# Swapping side chains on a minibinder for a family 25 glycoside hydrolase

The target is a glycoside hydrolase family 25 protein from Bacteroidota, or possibly one domain of it.

Target sequence: MDKSQYPITGIDISRHTGIVDFRKIKEHFNDTIDFVYIKTSEGANLVDVKFETNYYNAILCDIPVGPYHFFKFNVSGKRQAANFLHVINNKIFNLPLVLDVEEWSNTGVHNRDKVIYEIRCFILEVEIRRKEKVMIYTNESSYQKYIQGNFESNKIWICSFSPQPKNLKTWTFWQHSHNGKLEGAEGWVDINTFNGTRKEWNQFLEL

The site centres on a target helix bearing T53, Y56, N57, I59, L60 and C61, followed by the acidic loop residue D62. The binder is a helical miniprotein of 76 residues.

Starting binder: MAEIDRAHRRQVEEVSSLRQAERLRENKESALEFARGVLAEARARGDEEEAEKYAGYVRVSERLLERLERRARRLQ

Computed backbone of the complex, before any changes:
Amino acid sequence: MDKSQYPITGIDISRHTGIVDFRKIKEHFNDTIDFVYIKTSEGANLVDVKFETNYYNAILCDIPVGPYHFFKFNVSGKRQAANFLHVINNKIFNLPLVLDVEEWSNTGVHNRDKVIYEIRCFILEVEIRRKEKVMIYTNESSYQKYIQGNFESNKIWICSFSPQPKNLKTWTFWQHSHNGKLEGAEGWVDINTFNGTRKEWNQFLEL
Amino acid sequence: MAEIDRAHRRQVEEVSSLRQAERLRENKESALEFARGVLAEARARGDEEEAEKYAGYVRVSERLLERLERRARRLQ
């Protein structure tokens, strides 16, 4: 990742990150951390116990915040949407709502068309209820198998460890590191960038 | 805390409609309520470092909400 080309920096966190002190994290980046995505939920029943604390601490430190739900391939999309919507409730976010779609994290054999159907069910329920578009986080293999050609109206947050994402002309966020070790976070953090300039970022936040 | 307060002044100055003011107020009031809860718990268990941190957040948040109320009145 070329930082001179991509000046915007963000992190994503969950209960597995441990205790997070956003003021210390900002000091590590010289006050240049621009956003945080925070795990809310997983599947139909799991709630990330740190979501609410991480959400309010981000707001107290004036860090733009968005939520993400970890999708379970063998679970009803509608039930997962219900879990996600319950957790986020009426909370206000600066960033799009995110669905995390990763095959490698879902063990077992999966029917592609059924997975696509359940992803669509999740997205429709959330977008109808919140009147907000869902962004899809995925990796390159899961993108090709499940997302490409099926969710053309949804923005993409791509995970890729190549010098830059390939065969993706319209990505919005790029996760380029799993191995961020920062002052202010007990565990590893994922490091992300935005496909645009700081001016475009400021316009994006207004959405 | 001075850095946060300075950022809050800029944030309030950028509010240009009553709708924006209402969204910001709702968001910051919810965070303030959370901060007051953490502060109370920290005091009850004698965690002075955490209590000082969240007392700071409470003060700057209250200041922001006062500024935002004045800004909203000028937008009416």

All structures and binding changes described here are computed, not measured. Each design is made from the current lead, the best binder so far, and compared with it.

## Design 1: S30G/Y57F

Binder S30 in helix 2 rests against target Y56, and binder Y57 in helix 3 against target L60 and C61. Would you keep S30G/Y57F or drop it?

Result: Keep it; predicted binding improves, making this the current lead. G30 only grazes target Y56, while F57 retains both partners. Binder F34 gains contact with target N57, and binder Y54 with target L60. The helices may settle closer, though neither swap can be credited separately.

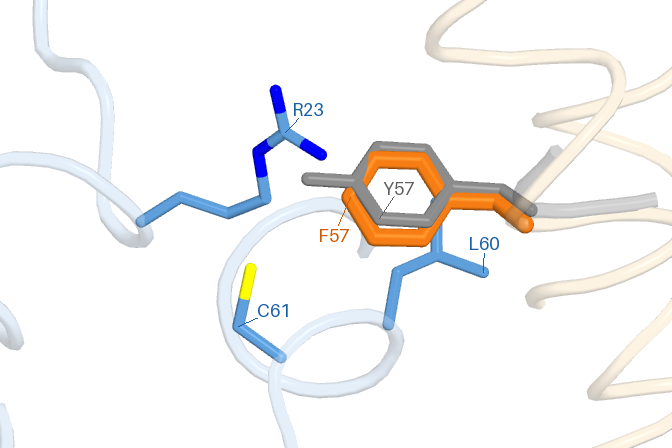
Y57F beside target R23, L60 and C61, with the old side chain gray, the new one orange and target residues blue. Each close-up shows one of several predicted models, with close polar atoms joined by dashes; only those that persist from model to model count as bonds in the text.

## Design 2: E3K

Binder E3 in helix 1 lies near target D31, another negative charge. Would E3K strengthen the predicted grip?

Result: No, modelled binding stays roughly where it was, and the lead stands. K3 forms a salt bridge with target D31, but water may screen that attraction enough to make it worth little.

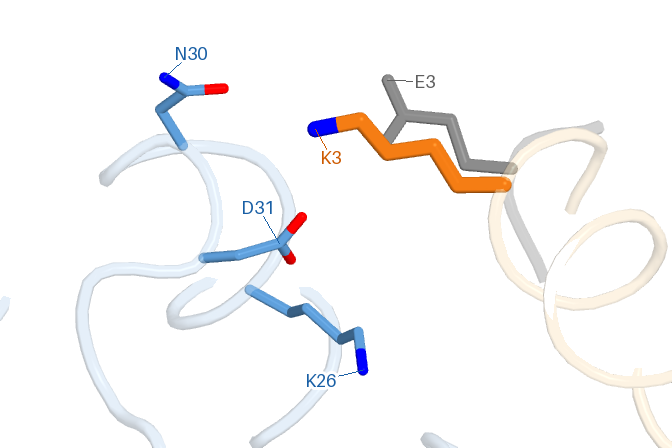
E3K with target K26, N30 and D31.

## Design 3: A31G

Binder A31 in helix 2 nestles against target I59 and L60. Comment on whether A31G favours or disfavours predicted binding.

Result: It disfavours predicted binding, so alanine stays. G31 merely brushes target Y56 and L60. The lost methyl probably filled a hydrophobic gap, and glycine may also loosen the helix.

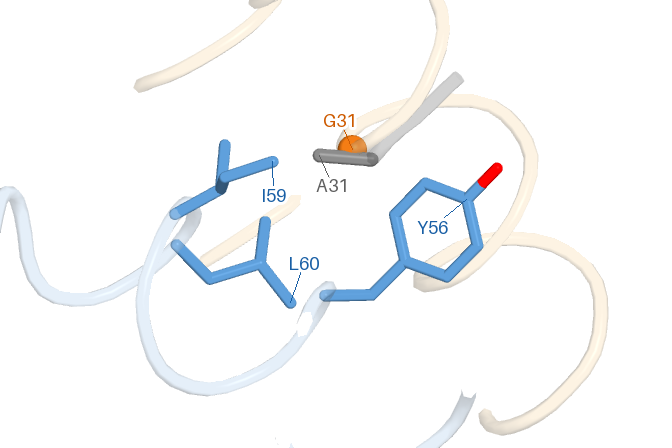
A31G facing target Y56, I59 and L60.

## Design 4: A7N

Binder A7 in helix 1 just reaches target D62. Tell me whether A7N should bind better or worse than the current lead.

Result: Neither; computed binding looks about equal, and the swap is set aside. N7 presses against target D62, but binder K28 loses its hydrogen bond to the target I59 backbone, perhaps cancelling the gain.

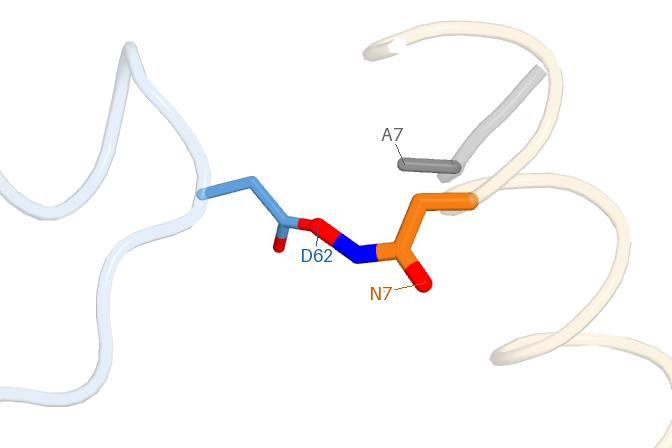
A7N next to target D62.

## Design 5: Y54L/F57Y

In helix 3, binder Y54 hydrogen-bonds to target N57 and touches target L60, while binder F57 covers target L60 and C61. Indicate whether Y54L/F57Y raises, lowers or preserves predicted binding.

Result: It lowers predicted binding sharply, so the lead stands. The binder cannot be placed reliably. Losing the Y54 hydrogen bond is a plausible cause, but this pair of swaps does not isolate it.

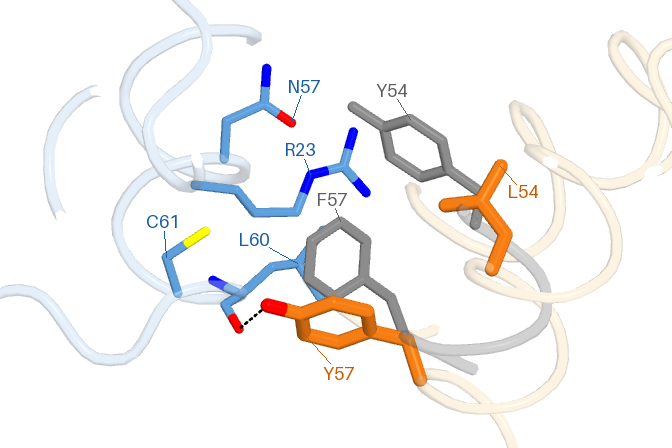
Y54L/F57Y with target R23, N57, L60 and C61.

## Design 6: I4Y/Q20L/F34Y

Binder I4 in helix 1 skims target L60, C61 and D62. In helix 2, binder Q20 grazes target L207, and binder F34 lies across target T53, Y56, N57 and L60. Would you keep I4Y/Q20L/F34Y or drop it?

Result: Drop it; predicted binding suffers. Y4 has no stable partner, L20 brushes target E206, and Y34 loses target N57. Binder E26 and N27 gain contact with target I92, but binder Q11 loses its hydrogen bond to target D62. The added hydroxyl at 34 may fit poorly, though any of these swaps could be responsible.

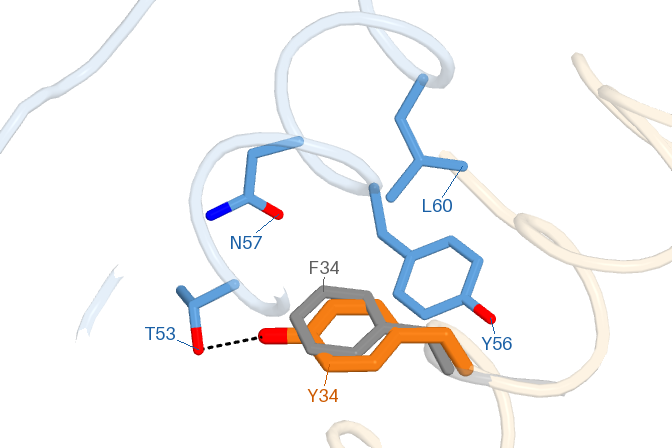
F34Y against target T53, Y56, N57 and L60.

## Design 7: A31D/F34W

On helix 2, binder A31 meets target I59 and L60, and binder F34 meets target T53, Y56, N57 and L60. Would A31D/F34W strengthen the predicted grip?

Result: No, the modelled grip weakens greatly, and both swaps are discarded. No dependable binding geometry emerges. Burying a charge against hydrophobic residues and crowding in a larger ring could each be costly.

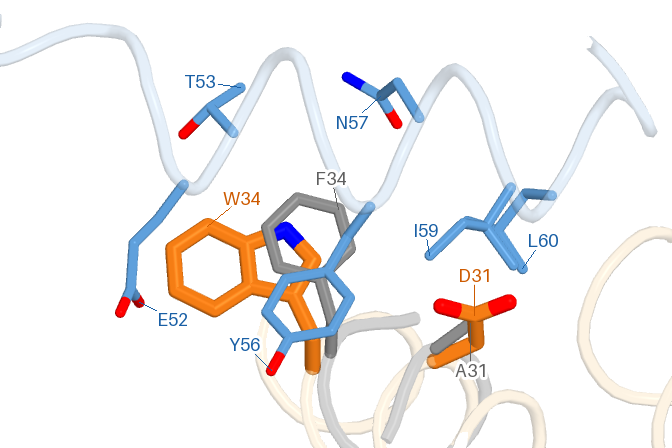
A31D/F34W laid onto the earlier design's pose, with target E52, T53, Y56, N57, I59 and L60.

## Design 8: M1E/F34L

Binder M1, at the chain's tip, lightly touches target R23; binder F34 spans target T53, Y56, N57 and L60. Comment on whether M1E/F34L favours or disfavours predicted binding.

Result: It strongly disfavours predicted binding, and the lead is retained. The binder's placement becomes uncertain. Leucine may be unable to replace a broad aromatic face, although M1E could contribute.

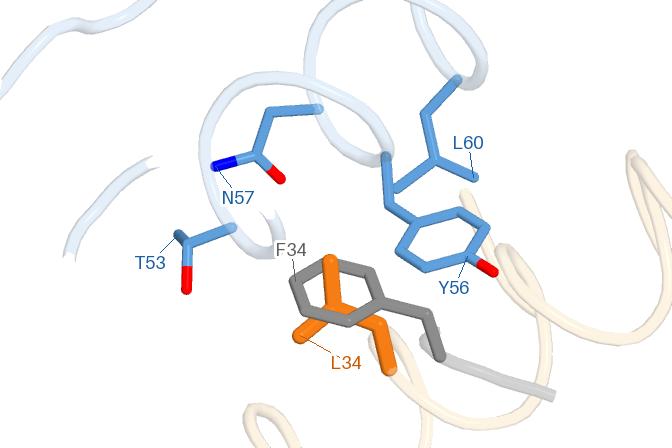
F34L among target T53, Y56, N57 and L60.

## Design 9: E26M/F34N

Binder E26 in helix 2 grazes target I92, while binder F34 sits on target T53, Y56, N57 and L60. Tell me whether E26M/F34N should bind better or worse than the current lead.

Result: Worse, by prediction, so neither swap is kept. M26 leans on target I92 and binder R19 gains a salt bridge to target E206, but N34 holds only target Y56. Binder Q11 and N27 lose hydrogen bonds, and binder Y54 loses target L60. Replacing the ring with a small amide likely outweighs the gains.

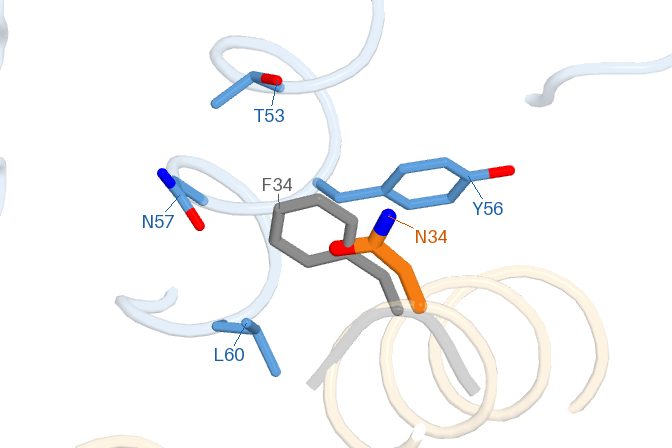
F34N with target T53, Y56, N57 and L60.

## Design 10: A7S/E26Q/K53N

Binder A7 and E26 make glancing contact with target D62 and I92, respectively. Binder K53 in helix 3 forms a salt bridge with target D21 and touches target R23. Indicate whether A7S/E26Q/K53N raises, lowers or preserves predicted binding.

Result: It raises predicted binding and becomes the current lead. S7 hydrogen-bonds to target D62, and N53 to target R23. Q26 bonds to the target N90 backbone and rests on target I92. These neutral polar groups seem to suit the site's rim, though their individual shares are unknown.

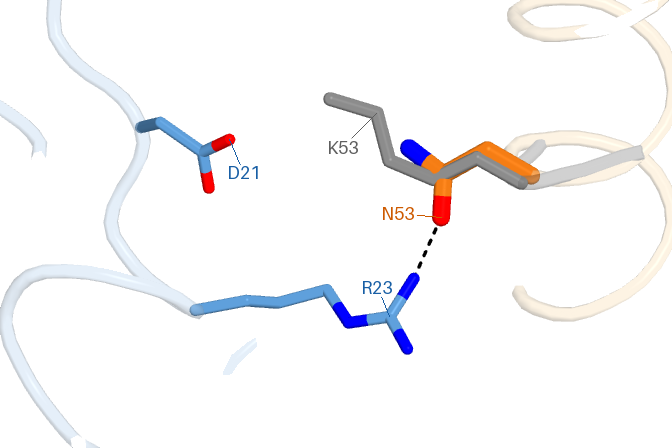
K53N near target D21 and R23.

## Design 11: I4V/S7E

In helix 1, binder I4 skims target L60, C61 and D62, and binder S7 hydrogen-bonds to that aspartate. Would you keep I4V/S7E or drop it?

Result: Either way; predicted binding hardly shifts, so the lead stays. V4 brushes target D62, and E7 lies against it without the hydrogen bond. The contacts do not explain why neighbouring negative charges are tolerated.

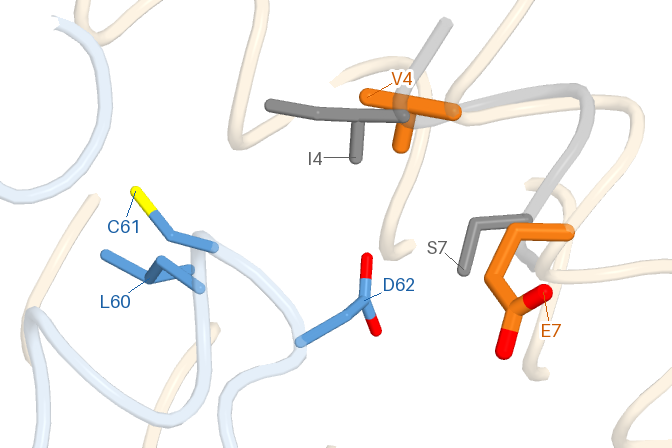
I4V/S7E beside target L60, C61 and D62.

## Design 12: R23K/F34S/F57I

Binder R23 in helix 2 contacts target L207. Binder F34 covers target T53, Y56, N57 and L60, and binder F57 covers target R23, L60 and C61. Would R23K/F34S/F57I strengthen the predicted grip?

Result: No, the computed grip is far weaker, and the swaps are dropped. No trustworthy arrangement is found. Removing both rings probably strips much of the packing around target L60, though R23K may also matter.

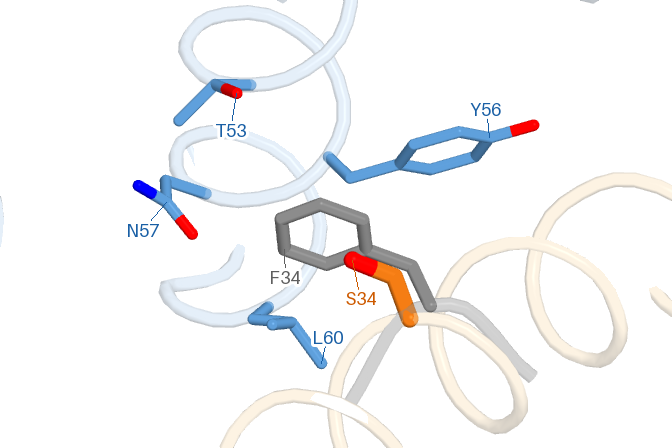
F34S facing target T53, Y56, N57 and L60.

## Design 13: F57Y

Binder F57 touches target R23, L60 and C61. Comment on whether restoring the starting tyrosine favours or disfavours predicted binding.

Result: It does neither in the prediction, and the lead keeps phenylalanine. Y57 loses target R23 but retains target L60 and C61, so either ring seems adequate. This points toward S30G in design 1 and Y54L in design 5 as the influential swaps, although the surrounding sequence has since changed.

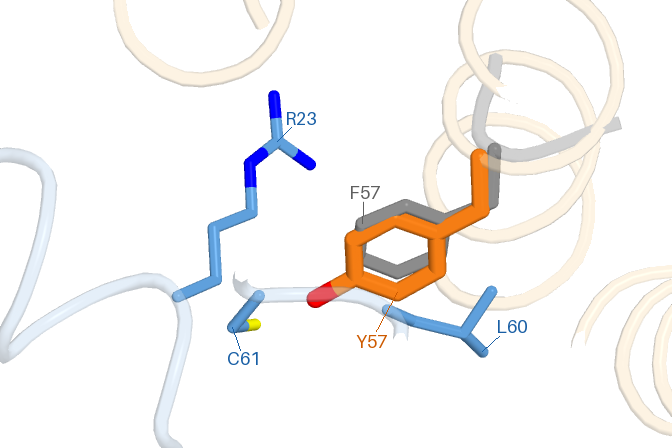
F57Y with target R23, L60 and C61.

## Design 14: F34S/A35L

Binder F34 lies over target T53, Y56, N57 and L60, and its helix 2 neighbour A35 also meets target L60. Tell me whether F34S/A35L should bind better or worse than the current lead.

Result: Far worse, as modelled, leaving the lead unchanged. The new contacts cannot be assigned with confidence. Leucine next door apparently cannot replace the missing ring, and may itself crowd target L60.

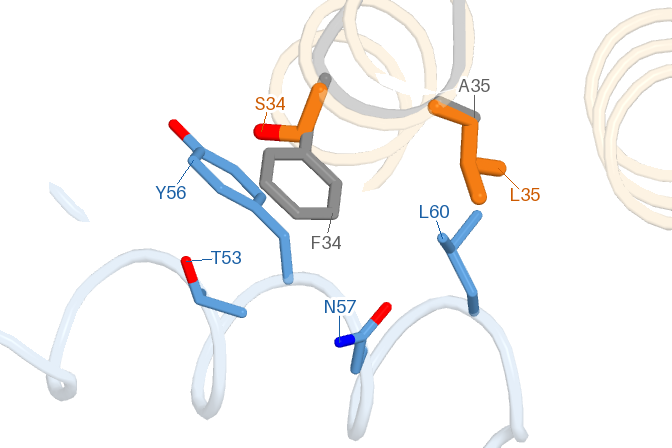
F34S/A35L laid onto the earlier design's pose, with target T53, Y56, N57 and L60.

## Design 15: N27M

Binder N27 in helix 2 rests against target I59. Indicate whether N27M raises, lowers or preserves predicted binding.

Result: It raises predicted binding, giving a new lead. M27 reaches both target I59 and I92; a flexible nonpolar chain probably suits these isoleucines better than an amide does. Binder M1, I4 and S7 also gain packing against target R23, C61 and D62, respectively.

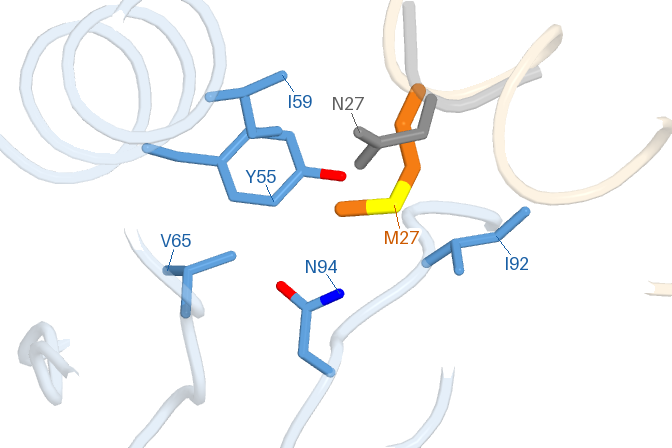
N27M among target Y55, I59, V65, I92 and N94.

## What this target wants from a binder

The best overall is design 15, carrying A7S/E26Q/N27M/S30G/K53N/Y57F. It is predicted to bind far better than the start, with a confidently modelled interface.

Final binder: MAEIDRSHRRQVEEVSSLRQAERLRQMKEGALEFARGVLAEARARGDEEEAENYAGFVRVSERLLERLERRARRLQ

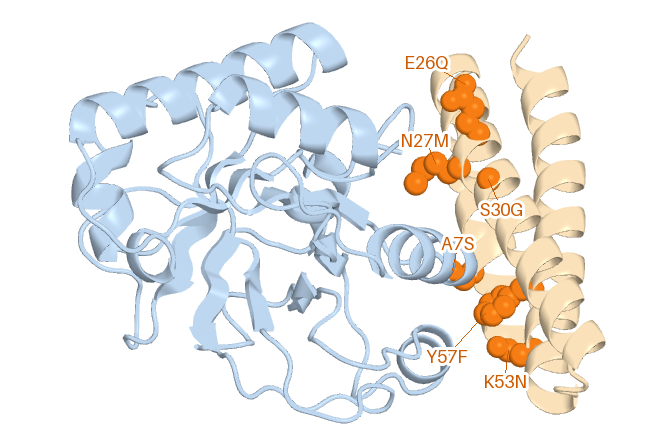
The final complex, with the target pale blue, the binder pale orange and side chains that differ from the start as orange spheres.

The predictions favour a hydrophobic core around target I59 and L60. On the binder, that means methionine at 27, alanine at 31, phenylalanine at 34, and phenylalanine or tyrosine at 57. Binder A35 and Y54, the latter bonded to target N57, also appear worth keeping.

At the rim, they favour binder S7, Q26 and N53 as a group, although position 7 tolerates several side chains. In the final model, binder H8 and K28 also engage target D62, binder R19 pairs with target E206, and binder R23 bonds to the backbone of target F93 and L207.

The predictions argue against glycine at binder 31, and more tentatively against aspartate there or leucine at 35 or 54. Above all, they discourage replacing binder F34: every design that did so fared worse, though each carried other swaps too.